Designing a Three-Helix Minibinder Against a Flavin Reductase

Our target is a flavin reductase from Coriobacteriales, a member of a group of enzymes that pass electrons to flavins. The binder is an 81-residue chain with three helices.

Target sequence: MIDTKAFRTFSSGLSVVSSSDGMHQSGCVINTGLQLTSSPFQIMACVNKENYTEQIMEASGHFALATLTQEADMPYIGRFGFHTGKTFDKYGGSDTHCTELGDPYVTECVAGLFSCEIVKKIDVGTHMLFVGEVKDTQVISDAPLLTYEYYHSTLKGKTPSKASSFLPDDK

Starting binder sequence: GRIPMSDLSPDGSNQMEILLALFQQAKDALGDDGVSQRVKDLAEDVFDNIDDIIFDSVNDEHIARVFEAYDRFMDQLEAEQ

Co-folded model of the target and the binder:
């Protein structure tokens, strides 16, 4: 029997993954950003195939990954998470920057930026797992990171009882 | 008060605003010591369905599930007030 609250115990961070194919651009929030290797530097991003960002990543062959800080609030997450990029340009504002590979990003609420070429794609059913070779990085901020635990315990609620306990709390 | 699914614009132009409002109402209930644990559990169901929009996909099925969870949450909240 699967208790889906168990997935909240992953120590992962929230990131925005983004891409442009030169004609269209989009980004989305993920909690699947992870460093895989350091020789060469490779990271992964796992993105739903129905997400417009995934389609752009497949077309362009590259992406940016922006790790988020705790300064990000729900409106910030909603900018990237509550729209389809197909009908809304999430990077149409004056706060947008562009990597040398051509991918859009913002610096607000971002700790680190990773510019990647896609070197592998793995079809995992509903999602595509992209392996990116890191071509450039920036450290933008040293503010505390937006962890998955912080998202559930602080951003979504007052008490982290379900994220910090082996037993359901009665609170 | 209650936000009905019919408030969603057909073109999606207010979708972010609506989803943020649902999120905030659920969050306010979780922080309210005056509501029952049953209301708080239902607010967490709203969050779980919003997570599917954020981390999986924004689509009509996921939006409908958010409103289904939200309506159950609001039914219980209103019944206790």

Let me show you how the starting design sits. The target offers a greasy patch centered on F82, with M74, P75 and I77 nearby, and a rim of polar and charged residues. Binder helix 1 lays M16, L19, L20 and F23 over part of this surface, while K27 hydrogen-bonds to the target's backbone at L155. From helix 2, I50, I53 and I54 reach F82, and F55 fills a pocket lined by L14, V29, I30, N31, Y148 and Y151. Around them, the binder's D51 pairs with the target's K156, D56 hydrogen-bonds to N48, and N59 to E50. Everything here, poses and outcomes alike, is computed from predicted structures judged at the interface, not measured. Each new design modifies the incumbent, the best design so far, and replaces it only if it is predicted to be better.

1. The first substitution is S to A at position 57, in the loop after helix 2. Predicted binding is essentially unchanged, and the incumbent stays. S57 only grazes the target's N48 and E50, and A57 does the same. The serine's hydroxyl makes no hydrogen bond here, which probably explains why removing it costs so little.

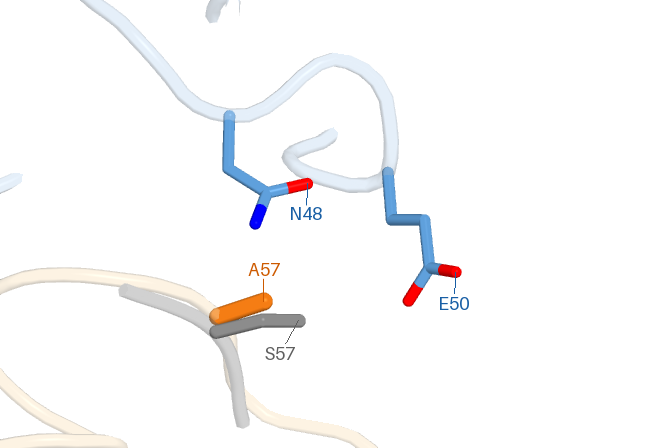
S to A at position 57, near the target's N48 and E50, with the old side chain in gray, the new one in orange and target residues in blue. These views use one predicted model apiece and draw its polar contacts as dashes; a bond that most other predictions lack is treated as absent in the text.

2. Next comes H to R at position 62, at the start of helix 3. This design is superior by the score and becomes the incumbent. H62 has no steady contact with the target, whereas R62 forms a salt bridge with the target's E50. Close by, the binder's S57 now packs against E50 and D56 against N48. A positive side chain facing a lone acidic residue is a sensible source of the predicted gain.

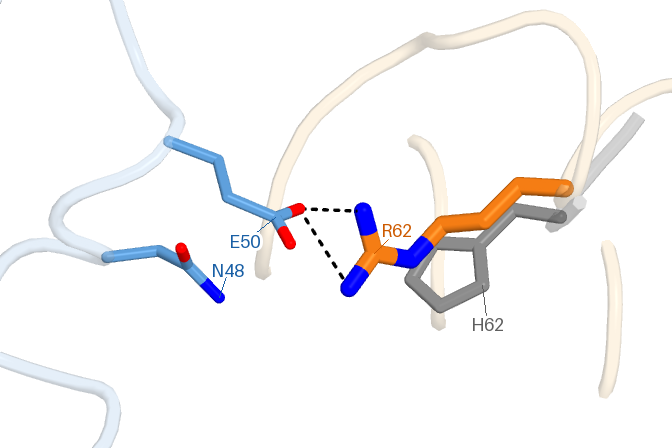
H to R at position 62, shown with the target's N48 and E50.

3. Three substitutions arrive together: K to Q at position 27, I to M at position 54, and V to F at position 58. The design is expected to be a far weaker binder, so the incumbent holds. Q27 keeps the hydrogen bond to L155's backbone but loses K27's packing on K156 and G157. M54 keeps the old contacts with V29, I77 and F82 and adds Y151. F58, though larger than valine, touches only T84, where V58 also reached F82 and H83. Bulk at 58 may be poorly accommodated, but the three effects can't be separated.

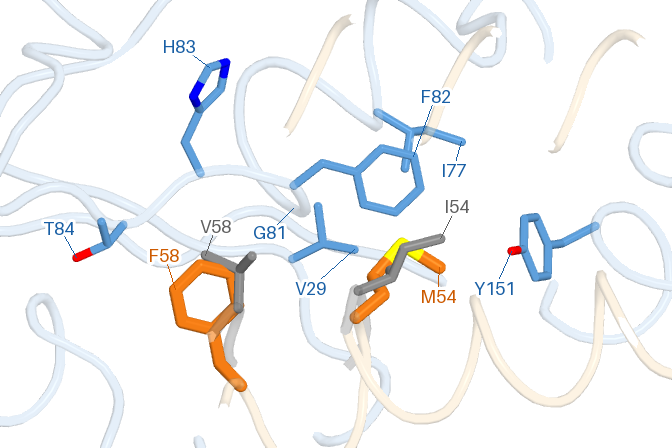
I to M at position 54 and V to F at position 58, with target residues including I77, F82, T84 and Y151.

4. Now K to H at position 27, L to T at position 30, and I to W at position 53. Predicted binding is greatly reduced, and the incumbent is kept. In the incumbent, K27 bonds to L155's backbone and packs on K156 and G157, L30 grazes K156 and K158, and I53 packs on F82. The model can't place the new design reliably, so there are no new contacts to read. Tryptophan is much larger than isoleucine and could crowd the F82 patch, but that is only a guess.

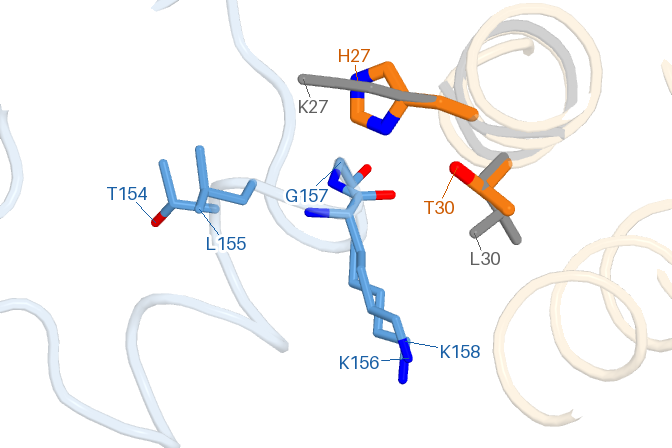
K to H at position 27 and L to T at position 30, laid onto the earlier design's pose near the target's T154 to K158.

5. This design carries L to N at position 30, D to A at position 51, and D to A at position 56. It is predicted to weaken binding by a large margin and is set aside. N30 actually gains a hydrogen bond to K156's backbone. A51, however, gives up both the hydrogen bond to Y151 and the salt bridge with K156, and A56 loses side-chain hydrogen bonds to N48 and H127, keeping only its backbone bond to N51. Alanine can't replace an aspartate's charge or hydrogen bonding, which is the likeliest reason for the drop, though the two aspartates aren't tested apart.

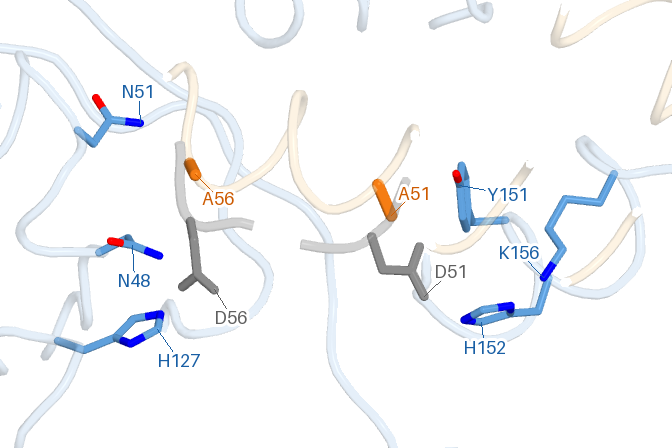
D to A at positions 51 and 56, with target residues including N48, H127, Y151 and K156.

6. The next set is Q to N at position 15, M to K at position 16, and F to L at position 47. It is expected to help, and this design takes over as the incumbent. N15 keeps the side-chain hydrogen bond to F82's backbone. K16 gives up M16's packing on R79 and F82 but stays against P75, G78 and H83, and adds a hydrogen bond to P75's backbone. L47 still packs on K156, as F47 did, and the neighboring D48 now forms a salt bridge with that lysine. The new polar contacts may account for the gain, but no single substitution can claim it.

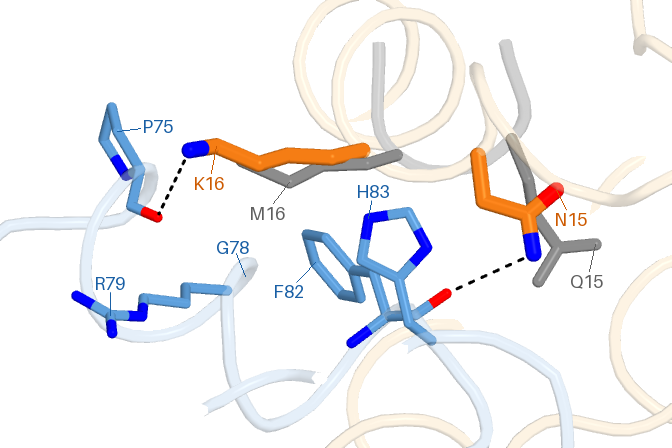
Q to N at position 15 and M to K at position 16, beside the target's P75, G78, R79, F82 and H83.

7. Here we have L to M at position 20, L to D at position 47, and V to H at position 58. The design is far inferior by the score, and the incumbent remains. M20 and H58 touch the same target residues as before. D47 even gains a salt bridge with K156, but D48 loses its own, and N15's bond to F82's backbone disappears. One reading is that D47 merely takes over a charge pairing D48 already supplied, at the expense of a greasy contact. The contact list alone doesn't explain so large a fall.

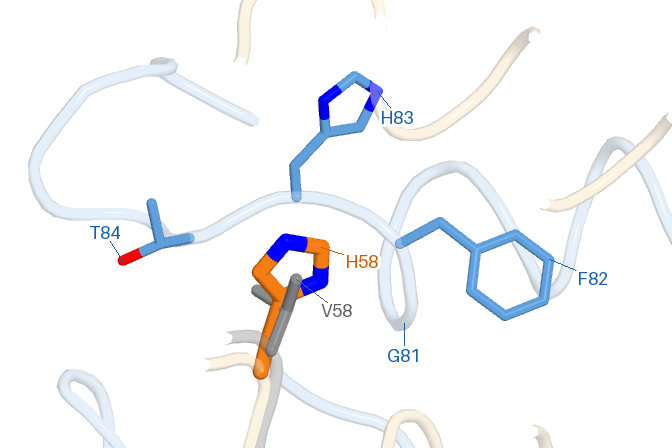
V to H at position 58, near the target's G81, F82, H83 and T84.

8. A single substitution follows: D to N at position 52, in helix 2. Predicted binding is about the same, and the incumbent stays. Neither D52 nor N52 has a steady contact with the target. Elsewhere, E44 gains packing on K158 while D51 loses packing on K156. With no direct role at the interface, position 52 can apparently lose its charge at little predicted cost.

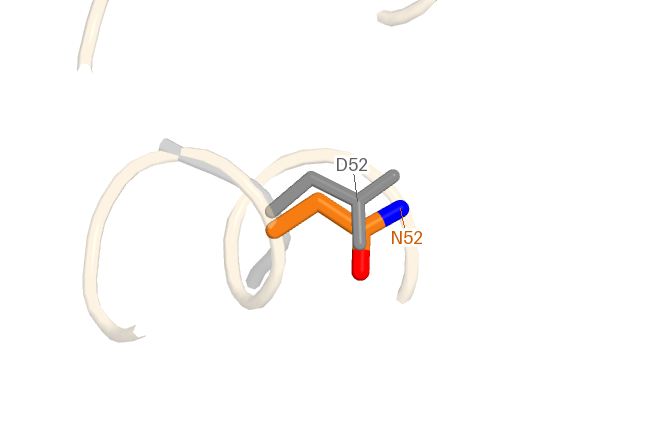
D to N at position 52, where no target residue is close enough to be drawn.

9. Another single substitution is G to L at position 12, just ahead of helix 1. The score barely moves, so the incumbent is retained. G12's backbone hydrogen bond to H83 is lost, and L12 only brushes F82 and T84. The binder's S13 picks up a backbone bond to H83 and a side-chain bond to T84's backbone, while N15 loses its bond to F82. These gains and losses may roughly cancel.

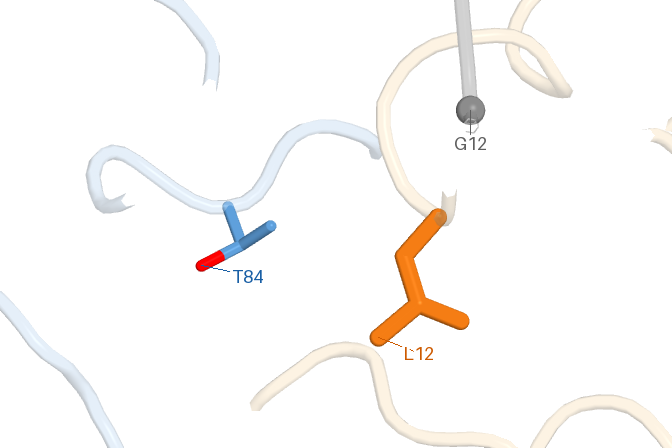
G to L at position 12, shown with the target's T84.

10. We now combine N to A at position 15, L to F at position 20, and L to I at position 47. This is predicted to weaken binding severely, and the incumbent survives. A15 has no side-chain group to hydrogen-bond with F82's backbone. F20 still packs on M74 and P75 but no longer on F82, while I47 keeps its contact with K156. K16 also loses its hold on P75. The lost polar bond and the poorer contact with F82 both plausibly contribute.

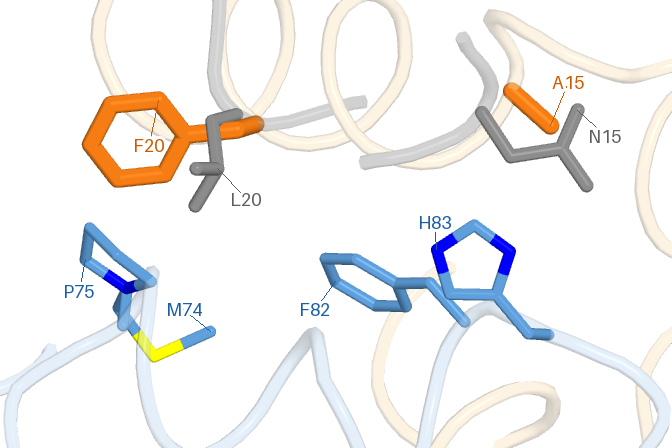
N to A at position 15 and L to F at position 20, with the target's M74, P75, F82 and H83.

11. On its own, L to V at position 19 is next. Predicted binding is unchanged to any useful degree, and the incumbent stays. V19 packs on F82 just as L19 does. Both side chains are greasy, so a slightly smaller one seems to be tolerated at this spot.

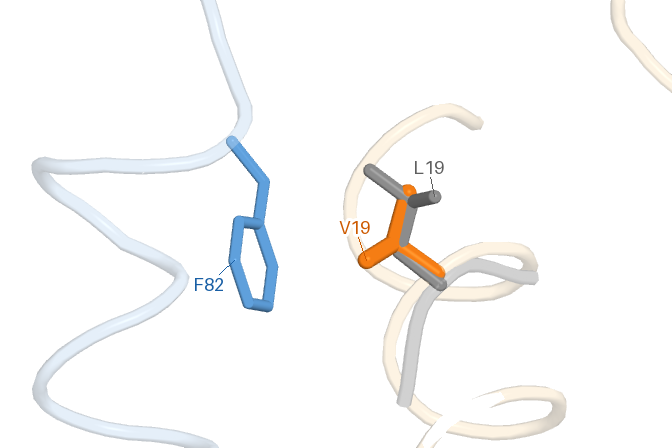
L to V at position 19, against the target's F82.

12. This design brings K to R at position 27, L to V at position 47, and F to H at position 55. It is expected to be a much weaker binder and isn't adopted. R27 keeps the positive charge but loses the hydrogen bond to L155's backbone and only skims the surface. V47 shifts its packing from K156 to L155. H55 holds on to N31 and Y151 but loses L14, V29 and Y148. Histidine is smaller and more polar than phenylalanine, so it probably suits that largely greasy pocket less well.

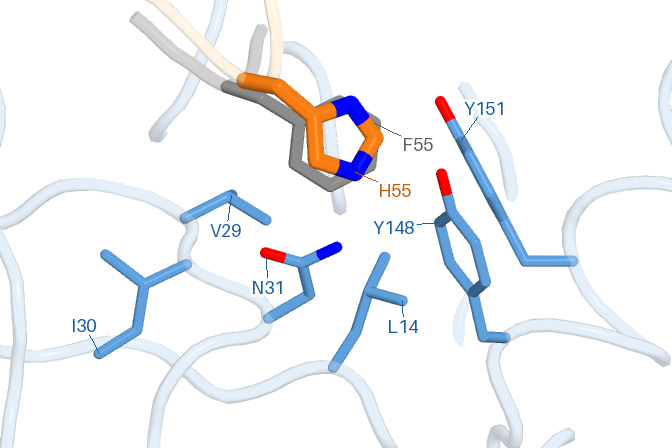
F to H at position 55, in the pocket formed by the target's L14, V29, I30, N31, Y148 and Y151.

13. The substitutions are F to H at position 23, D to N at position 52, and E to R at position 61. The result is superior by the score, and we have a new incumbent. H23 keeps packing on M74 but drops K156. N52 again has no steady contact, and its earlier solo test was neutral. E61 did nothing steady at the interface, whereas R61 forms a salt bridge with E50, joining R62. D48 now also pairs with K158. Matching charge at E50 fits the predicted gain, though the share due to H23 is unknown.

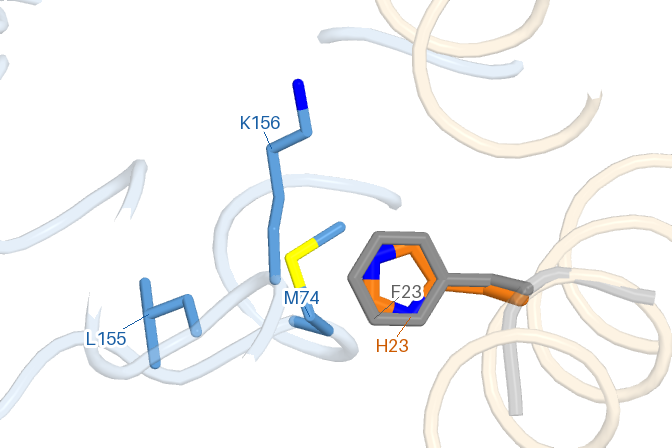
F to H at position 23, near the target's M74, L155 and K156.

14. Consider N to K at position 15, I to M at position 54, and F to Y at position 55. Predicted binding is sharply reduced, leaving the incumbent in place. K15 loses the hydrogen bond to F82's backbone. M54 keeps its contacts and again adds Y151. Y55 retains I30 and gains N31 but gives up L14, V29, Y148 and Y151. Tyrosine's added hydroxyl may sit badly in a mostly greasy pocket, though the trio can't be untangled.

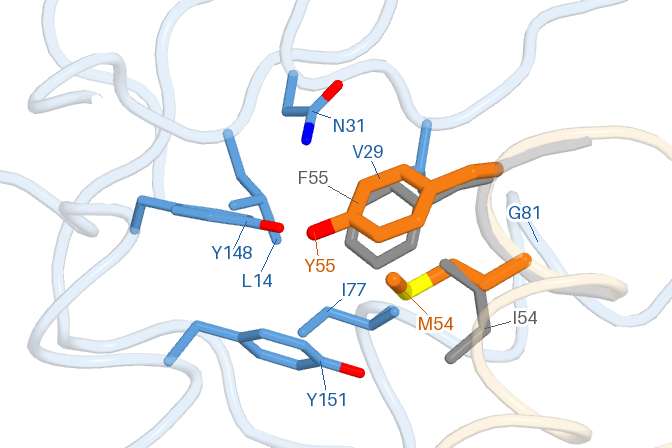
I to M at position 54 and F to Y at position 55, with target residues including L14, V29, I77, Y148 and Y151.

15. Next are L to M at position 19, H to F at position 23, and K to Y at position 27. The design is inferior by the score, plainly though not drastically, and the incumbent stays. M19 still packs on F82, and F23 recovers the contact with K156. Y27 packs on K156 and G157 but loses L155 and the hydrogen bond that K27 makes to T154's backbone. That missing bond, along with lysine's charge, is a reasonable suspect.

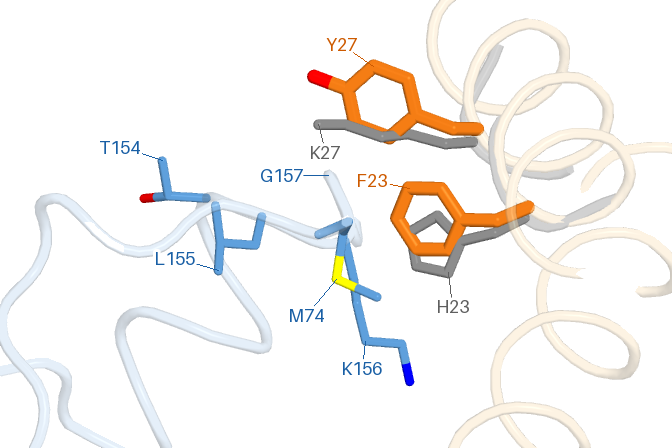
H to F at position 23 and K to Y at position 27, with the target's M74 and T154 to G157.

16. Finally for this talk, S to N at position 13, L to K at position 19, and D to E at position 48. The design is expected to hurt binding badly, and the incumbent is unchanged. In the incumbent, S13 grazes H83, L19 packs on F82, and D48 bridges K156 and K158. The new pose is too uncertain to show what replaces these contacts. K19 would put a charge where a greasy side chain meets F82, which may be part of the trouble.

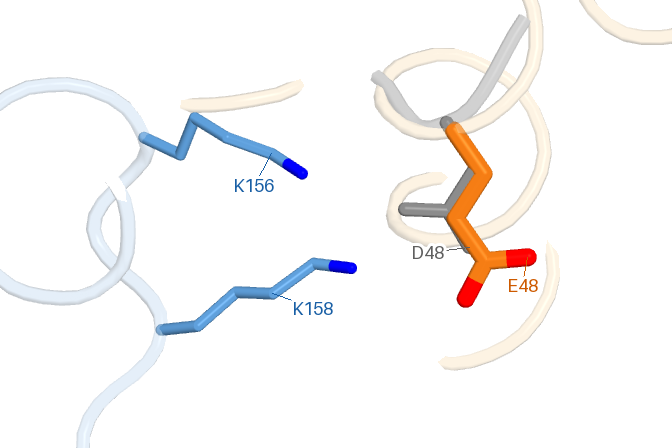
D to E at position 48, laid onto the earlier design's pose beside the target's K156 and K158.

The best design overall is therefore the one from paragraph 13, predicted to be a far stronger binder than the start.

Final binder sequence: GRIPMSDLSPDGSNNKEILLALHQQAKDALGDDGVSQRVKDLAEDVLDNIDNIIFDSVNDRRIARVFEAYDRFMDQLEAEQ

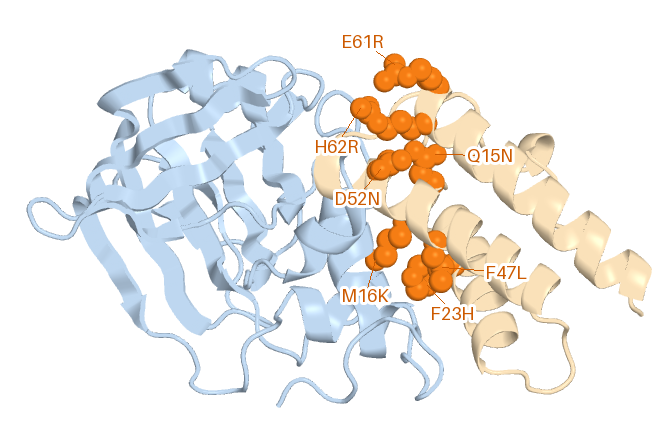
The whole final complex, with the target in pale blue, the binder in pale orange, and side chains that differ from the start as orange spheres.

So what does this target want from a binder? Around F82, the predictions favor greasy side chains of moderate size: L20, I50, I53 and I54, with leucine or valine at 19. Position 55 favors phenylalanine, since both histidine and tyrosine there lose pocket contacts in designs that fare far worse. Valine at 58 is the safe choice, as its replacements appear only in losing sets.

At the rim, charge should complement the target: arginines at 61 and 62 facing E50, and aspartates at 48 and 51 facing K156. Keep D56 for N48 and H127, N15 for F82's backbone, K16 for P75's backbone, and K27 for the backbone near T154 and L155. At 47, leucine is favored over aspartate, isoleucine or valine. Positions 12, 52 and 57 look forgiving in the changes tried.

What the predictions warn against is trimming the aspartates at 51 and 56 to alanine, putting polar groups into the pocket of F55, or swapping K27, whose four replacements all sit in weaker designs. Most of these warnings come from substitutions made together, so treat them as strong hints, best checked one substitution at a time.